# Nanobody mutations against Mycena 3-oxoacyl-[acyl-carrier-protein] reductase

Target, 3-oxoacyl-[acyl-carrier-protein] reductase from Mycena (possibly one domain): MPKGIALITGAAQGLGKAIALRLADDGFDVALNDLPAQADKLLEVVGEIKAKGRLSSSHLADVTVEEQVSAMITEVVQVYDGIDVMIANAGGGQVGQTYGHVGD

Starting nanobody and first reference, numbered sequentially: QVQLVESGGGSVQPGGSLRLSCVVSGYTSSIYVMGWFRQVPGKGLEWVSGIILSRDTAYYADSVKGRFTISQDNAKNTVYLQMNSLKPEDTAMYYCAASETVVTSERGYDYWGKGTQVTVSS

The predicted pose of the binder on its target:
Amino acid sequence: MPKGIALITGAAQGLGKAIALRLADDGFDVALNDLPAQADKLLEVVGEIKAKGRLSSSHLADVTVEEQVSAMITEVVQVYDGIDVMIANAGGGQVGQTYGHVGD
Amino acid sequence: QVQLVESGGGSVQPGGSLRLSCVVSGYTSSIYVMGWFRQVPGKGLEWVSGIILSRDTAYYADSVKGRFTISQDNAKNTVYLQMNSLKPEDTAMYYCAASETVVTSERGYDYWGKGTQVTVSS
């Protein structure tokens, strides 16, 4: 049983990766987003989270494009039946606020 | 395709040791992560340990840290779980599982073995 479901944007490296791995250590299943150019690195982070015993998935999207964000959120909700924590940490000069979701 | 076969289970007394093996066959070059899970009847599946094969980096559940060691032998396409200082609460069916680097799975691991029983009792 996970503590919750988290979605991290900009998760292939840097701060996003560090947050994703820490949430996995804390018992979260973690959906990971980054740009298509970062696909290989993102899959490595998925693998690290799975090796820690949590579920994980990669979701390639440009978070500056509203339609891609909407599709990604729909996809993550379908996979995990909700999102409890969303951390908008996209790379490339966009830094969003952390959003929390209490509950299932 | 990829097949996982566990072995090494059995019955031991508390404090004893067992070594589980998981032999991987088929197209193995794409496997990135392997893990051990266990299930007690009437309970859910519990993650025990995982390993990133390319980096030989191992992770453990808190309940088994210091007692269990996951390792690999690439020449034999085998992953091991050395279980020392076994306790009655370690009694479970143990499964190995694997995930590919080029396929993202929404359900975690892509391939699963049939399991091997470990029983720890006086």
């Amino acid at each position: 049983m996970p503590k919750g479901i988290a979605l991290i944007t900009g998760a292939a490296q840097g701060l996003g990766k560090a947050i994703a791995l820490r949430l996995a250590d804390d018992g979260f299943d973690v959906a990971l987003n980054d740009l298509p150019a970062q696909a290989d690195k993102l899959l490595e982070v998925v693998g690290e989270i799975k090796a820690k015993g949590r579920l994980s998935s990669s979701h390639l999207a440009d978070v500056t494009v509203e339609e891609q964000v909407s599709a990604m959120i729909t996809e993550v909700v379908q996979v995990y039946d909700g999102i409890d924590v969303m951390i908008a940490n996209a790379g490339g000069g966009q830094v969003g606020q952390t959003y929390g979701h209490v509950g299932d | 395709q990829v097949q996982l076969v566990e072995s090494g289970g059995g019955s031991v007394q508390p404090g004893g040791s067992l070594r589980l093996s998981c032999v991987v066959s088929g197209y193995t070059s794409s496997i990135y992560v392997m893990g051990w899970f266990r299930q007690v009847p009437g309970k859910g599946l519990e993650w025990v340990s995982g390993i990133i094969l390319s980096r030989d980096t191992a992770y453990y559940a808190d309940s088994v840290k210091g007692r269990f060691t996951i390792s690999q032998d690439n020449a034999k396409n085998t992953v091991y779980l050395q279980m020392n200082s076994l306790k009655p609460e370690d009694t479970a069916m143990y499964y190995c599982a694997a995930s590919e680097t080029v396929v993202t799975s929404e359900r975690g691991y892509d391939y699963w073995g049939k399991g091997t029983q470990v029983t720890v009792s006086s």

All structures and outcomes here are computed predictions, and none comes from a binding measurement.

## V33S, G108E, Y109D

Problem: The nanobody's Val33, in CDR1, rests against target Gly47, Lys50 and Ala51, while Gly108 and Tyr109 in CDR3 hydrogen-bond to that lysine. What follows from V33S, G108E and Y109D?

Solution: Predicted affinity decreases, and the model cannot place the mutant reliably. Acidic groups near a lysine may not repay the lost packing.

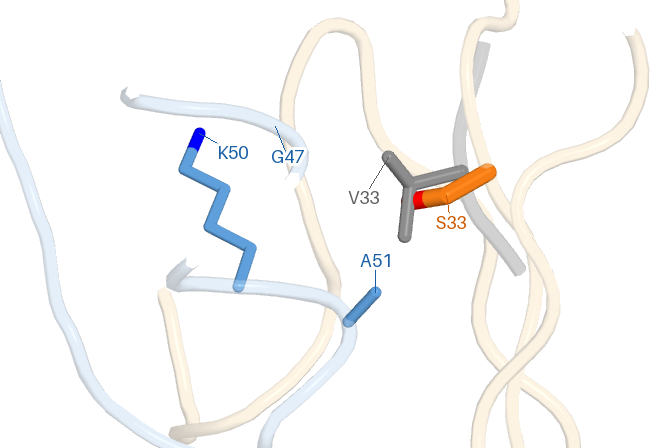
V33S is overlaid on the reference pose by target Gly47, Lys50 and Ala51, with the old side chain gray, the new orange and the target blue. Dashes in these pictures mark polar contacts in a single prediction; some don't hold up in repeat predictions, and the text doesn't count them.

## Y32G, Y59T, R107L

Problem: Binder Tyr32 lies against target Glu44 and Gly47, Tyr59 in CDR2 covers target Ala51 and Lys52, and Arg107 in CDR3 grazes target Leu55. How do Y32G, Y59T and R107L fare?

Solution: They are predicted to impair binding. No dependable pose emerges, perhaps because broad aromatic surfaces are removed.

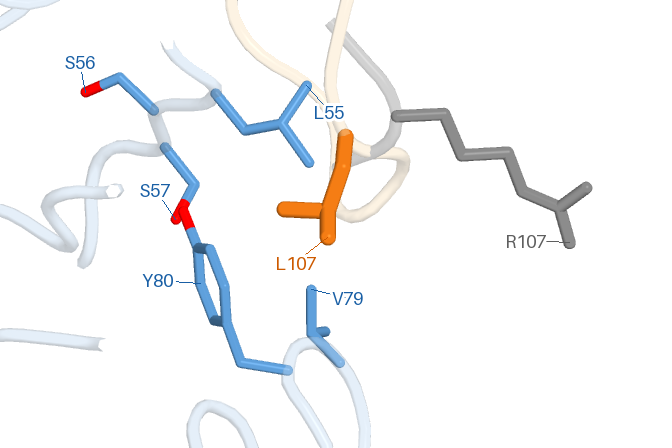
R107L is shown with target Leu55, Val79 and Tyr80.

## R55F, E106K

Problem: Binder Arg55 forms salt bridges with target Glu44 and Glu48. Binder Glu106 touches target Val79, near the like-charged Glu75. What do R55F and E106K do?

Solution: By the model, this mutant is less likely to bind, and its placement is uncertain. Losing the salt bridges may outweigh any relief from repulsion.

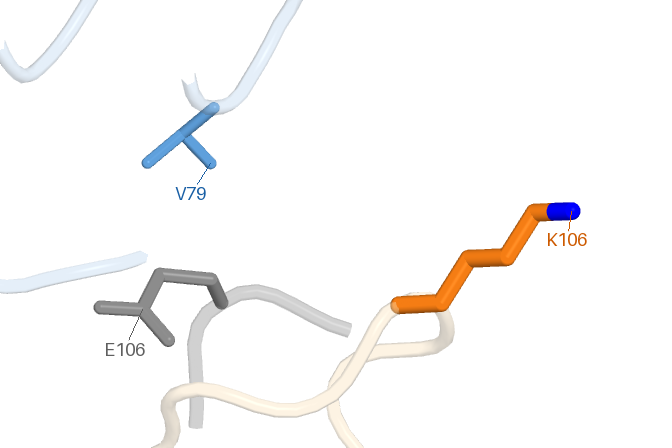
E106K is overlaid on the reference pose by target Val79.

## V33A, T104I, G108D

Problem: V33A trims the valine facing target Gly47, Lys50 and Ala51. T104I replaces a threonine skimming target Leu43, Ser57 and Ser58, and G108D a glycine bonded to target Lys50. What is the net effect?

Solution: The combination is predicted to be damaging, with no clear pose. Poorer packing or a crowded loop could be responsible.

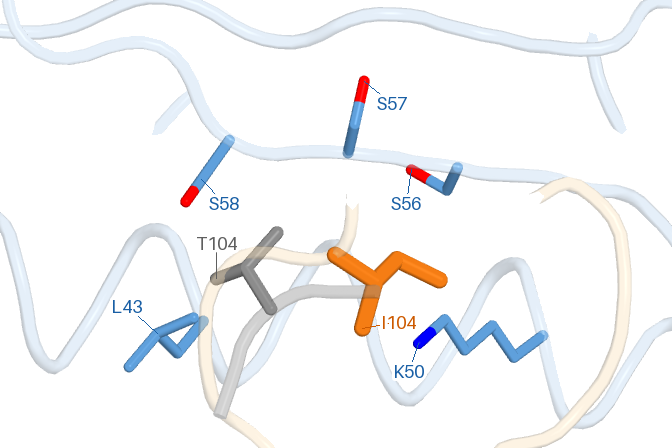
T104I is overlaid on the reference pose by target Leu43, Ser57 and Ser58.

## R107D

Problem: Binder Arg107 only brushes target Leu55. Does reversing its charge with R107D matter?

Solution: Predicted affinity decreases, and the pose is unresolved. Aspartate probably suits this nonpolar neighbor poorly.

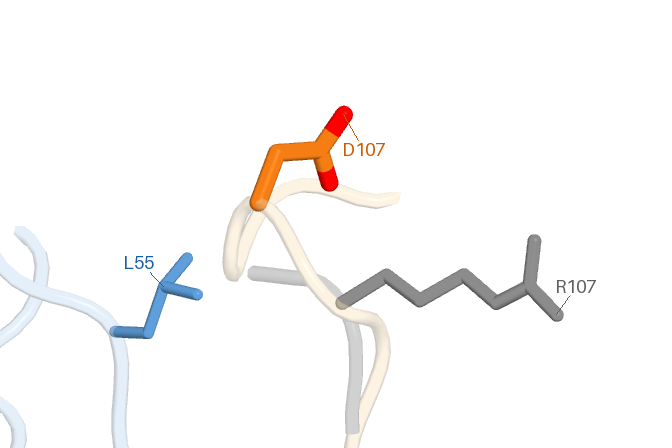
R107D is overlaid on the reference pose by target Leu55.

## R107P

Problem: What if R107P instead replaces that arginine beside target Leu55 with proline?

Solution: Predicted affinity increases greatly, and this mutant becomes the reference. Pro107 nestles against target Leu55, Val79 and Tyr80, and its backbone hydrogen-bonds to that of target Ser56. The ring plausibly fits this hydrophobic patch while restricting the loop's motion.

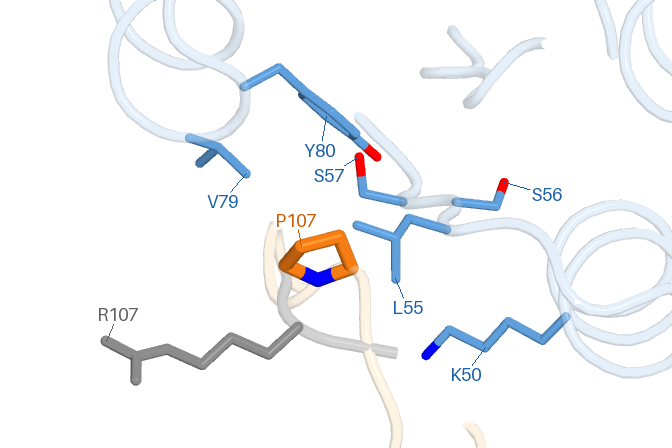
R107P is shown with target Leu55, Ser56, Val79 and Tyr80.

## V33S

Problem: Binder Val33 meets the target helix at Gly47, Lys50 and Ala51. What does V33S do alone?

Solution: It is predicted to impair binding severely, leaving no reliable pose. Small, polar serine probably cannot cover the helix surface that glycine and alanine leave open.

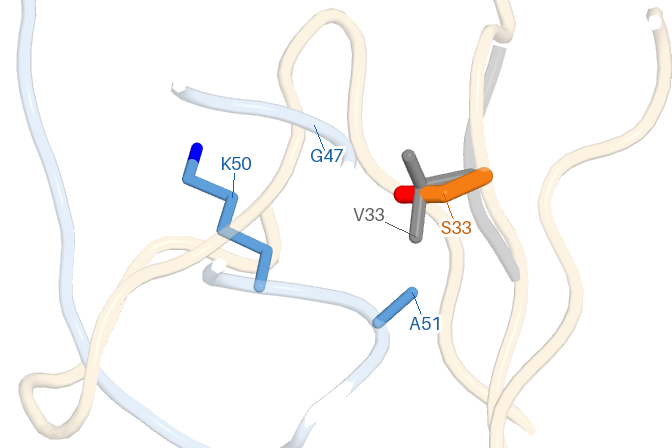
V33S is overlaid on the reference pose by target Gly47, Lys50 and Ala51.

## E106D, Y109Q

Problem: In the reference, binder Glu106 hydrogen-bonds through its backbone to target Lys50. Binder Tyr109 lies along that lysine and bonds to its backbone. Where do E106D and Y109Q lead?

Solution: The pair is predicted to improve binding and is carried forward. Yet Asp106 and Gln109 touch the target only lightly, and binder Ser99 loses its hydrogen bond to Lys50. The contacts do not explain the gain.

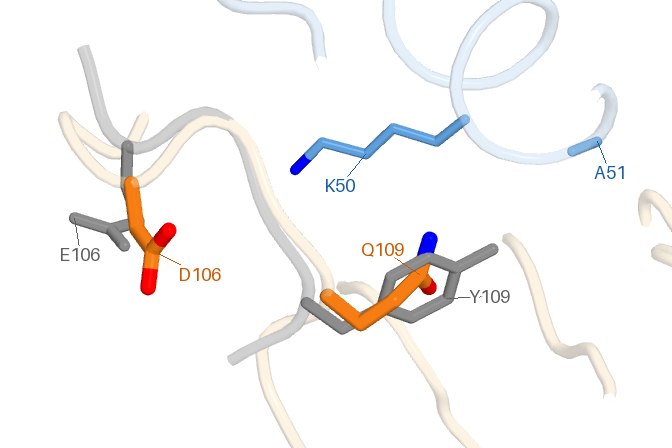
E106D and Y109Q are shown with target Lys50 and Ala51.

## V102I, G108Y

Problem: In CDR3, Val102 grazes target Leu43, and the Gly108 backbone bonds to target Lys50. What happens when V102I and G108Y enlarge both?

Solution: The mutant is far less likely to bind, by the model, which settles on no pose. Position 108 may need glycine's compactness or flexibility, though its effect is not isolated.

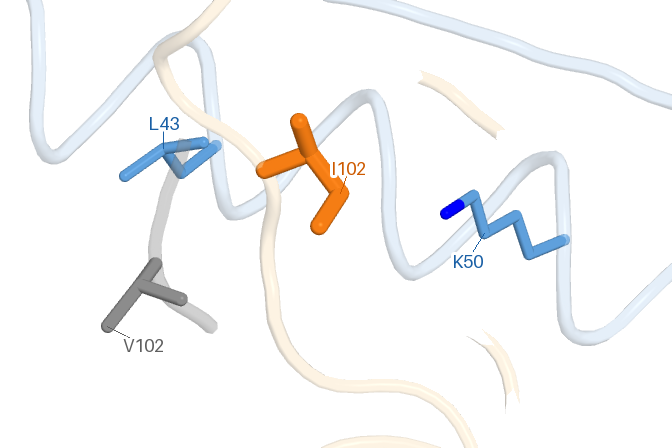
V102I is overlaid on the reference pose by target Leu43 and Lys50.

## V102D

Problem: How does V102D, which puts a charge at the valine's light contact with target Leu43, compare with the reference?

Solution: Predicted affinity decreases sharply. Asp102 still skims Leu43, but the nanobody shifts position, possibly because a carboxylate is costly to shield from water.

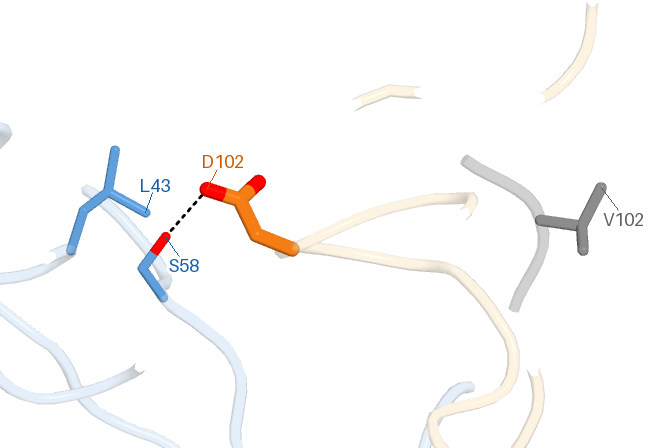
V102D is shown by target Leu43 and Ser58, with the reference overlaid on the new pose.

## V33I, Y59R, S99T

Problem: Binder Val33 now rests on target Gly47 and Ala51, binder Tyr59 on target Ala51 and Lys52, and binder Ser99 just reaches target Lys50. What comes of V33I, Y59R and S99T?

Solution: Together they are predicted to be very damaging, and no trustworthy pose results. Extra bulk may crowd the helix, or Arg59 may repel target Lys52.

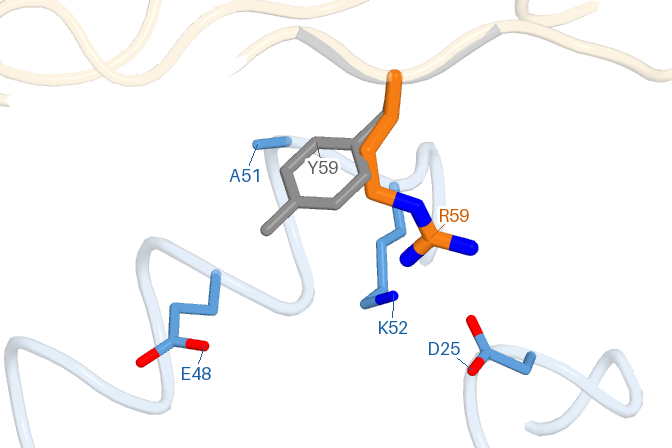
Y59R is overlaid on the reference pose by target Glu48, Ala51 and Lys52.

## P107R

Problem: Binder Pro107 contacts target Leu55, Val79 and Tyr80 and bonds to Ser56. What does restoring arginine with P107R do now?

Solution: It is predicted to impair binding greatly. Arg107 covers the same patch, but its backbone bonds to target Lys50 instead of Ser56, and binder Gly108 loses its Lys50 bond. This suggests that proline helps set the loop's shape.

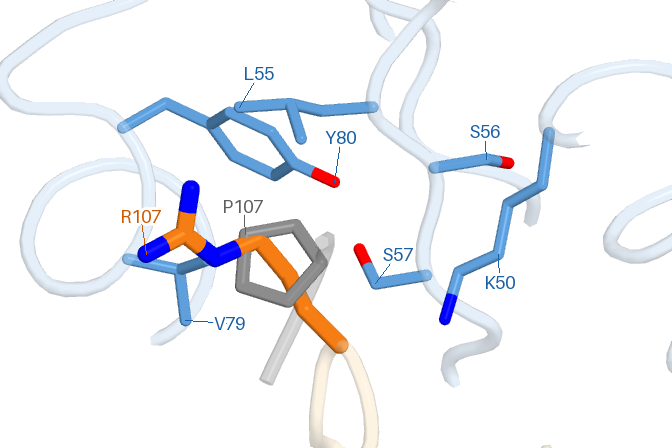
P107R is shown with target Lys50, Leu55, Ser56, Val79 and Tyr80.

## G50N, T101L

Problem: The binder's Gly50, in CDR2, brushes target Ala51, and its Thr101 brushes target Leu43. How are G50N and T101L received?

Solution: Predicted affinity decreases steeply, without a credible pose. There may be too little room for larger side chains.

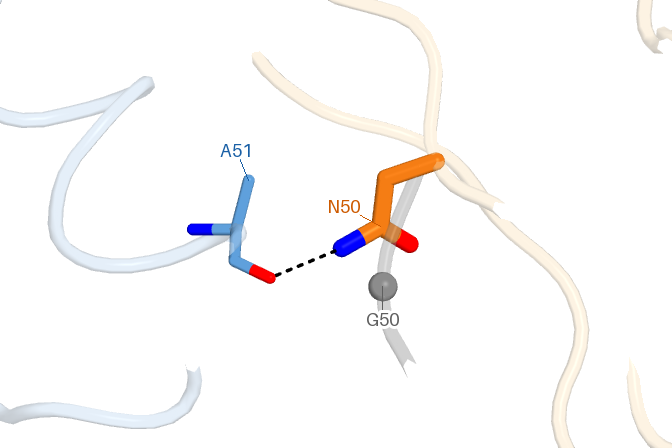
G50N is shown with target Ala51.

## V103H

Problem: Val103 in CDR3 leans on target Leu43. What changes with V103H?

Solution: The mutation is predicted to be tolerated, with about the same affinity, so the reference stays. His103 leaves Leu43 and grazes target Lys50, suggesting that the valine's packing contributes little.

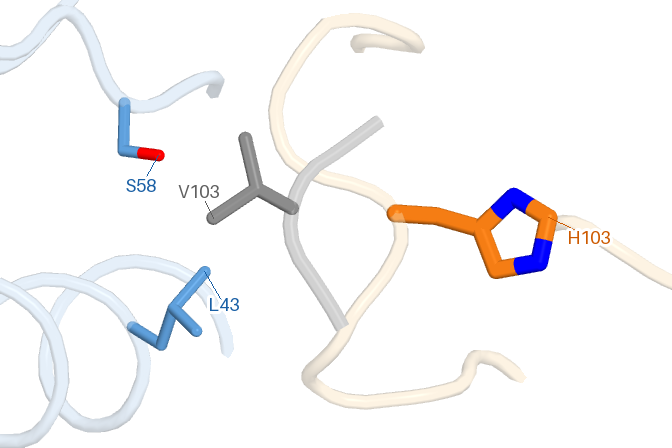
V103H is shown with target Leu43 and Ser58.

## R55N, E100A, Q109Y

Problem: Binder Arg55 pairs with target Glu44 and Glu48 but sits near target Lys17. Binder Glu100 has no lasting contact, and Gln109 skims target Lys50. What do R55N, E100A and Q109Y bring?

Solution: The set is predicted to be advantageous and gives the new reference. Neither Asn55 nor Ala100 holds a contact, but Tyr109 regains its packing and backbone bond at target Lys50. Binder Ser99 bonds to that lysine again, binder Tyr32 bonds to the target Leu43 backbone, and target Ala51 trades binder Ile52 for Trp47. The restored tyrosine or reduced repulsion may help, but the mutations cannot be credited separately.

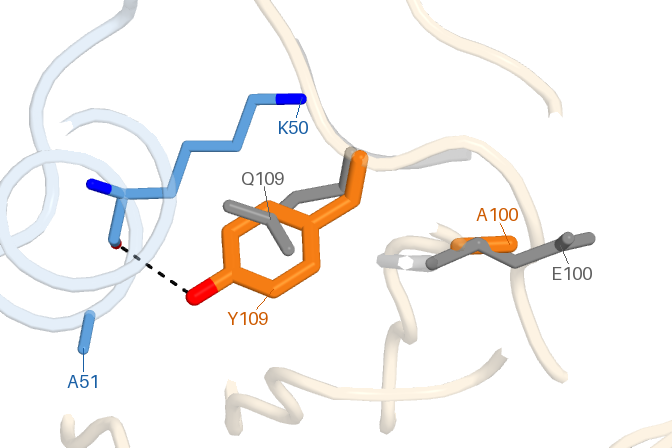
Q109Y and E100A are shown with target Lys50 and Ala51.

## N55R, P107R

Problem: Binder Asn55 has no consistent partner, while Pro107 engages target Leu55, Ser56, Val79 and Tyr80. What if N55R and P107R return both arginines?

Solution: By the model, binding becomes much less likely. Arg55 recovers its salt bridges, and Arg107 keeps proline's contacts and adds a bond to the target Val79 backbone, although binder Asp106 loses its backbone bond to target Lys50. The contacts alone explain this poorly, and losing proline's rigidity may matter more.

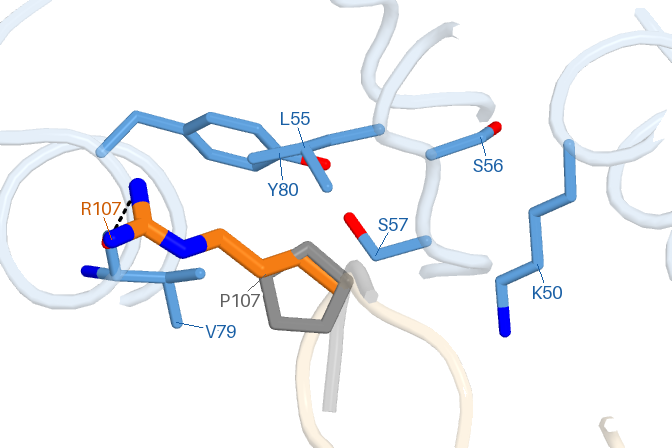
P107R is shown with target Lys50, Leu55, Ser56, Val79 and Tyr80.

## What the target wants

The best design carries R55N, E100A, E106D and R107P. Its modelled interface is confident, and its predicted binding is far better than the starting nanobody's.

Final sequence: QVQLVESGGGSVQPGGSLRLSCVVSGYTSSIYVMGWFRQVPGKGLEWVSGIILSNDTAYYADSVKGRFTISQDNAKNTVYLQMNSLKPEDTAMYYCAASATVVTSDPGYDYWGKGTQVTVSS

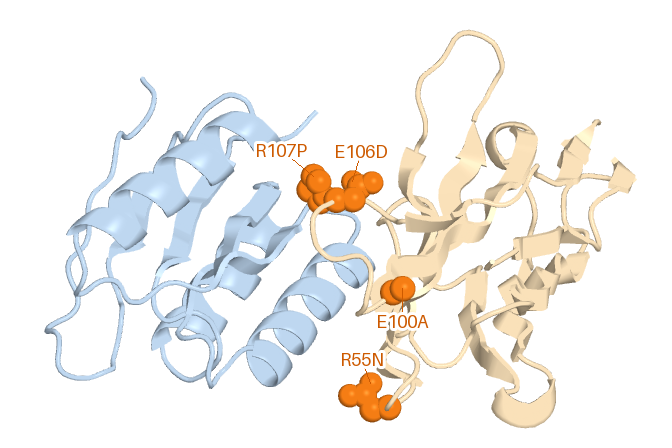
The final complex shows the target in pale blue and the binder in pale orange, with side chains changed from the start as orange spheres.

The predictions most clearly favor proline at binder position 107, against target Leu55, Val79 and Tyr80, with a backbone bond to Ser56. They also favor compact, nonpolar Val33 on the target helix spanning Leu43 to Lys52, where binder Tyr32, Trp47, Ile52 and Tyr59 add aromatic and aliphatic packing. Target Lys50 gathers hydrogen bonds from binder Ser99, Tyr109 and the backbones of Asp106 and Gly108, although one improved mutant lacks that tyrosine.

The predictions disfavor serine at binder position 33, aspartate at 102, and arginine or aspartate at 107. Combined mutations also argue, less firmly, against replacing binder Gly50, Tyr59 or Gly108. Position 103 accepts histidine, and the salt bridges from 55 appear dispensable, so close fit and a well-shaped CDR3 seem to count for more than charge pairing.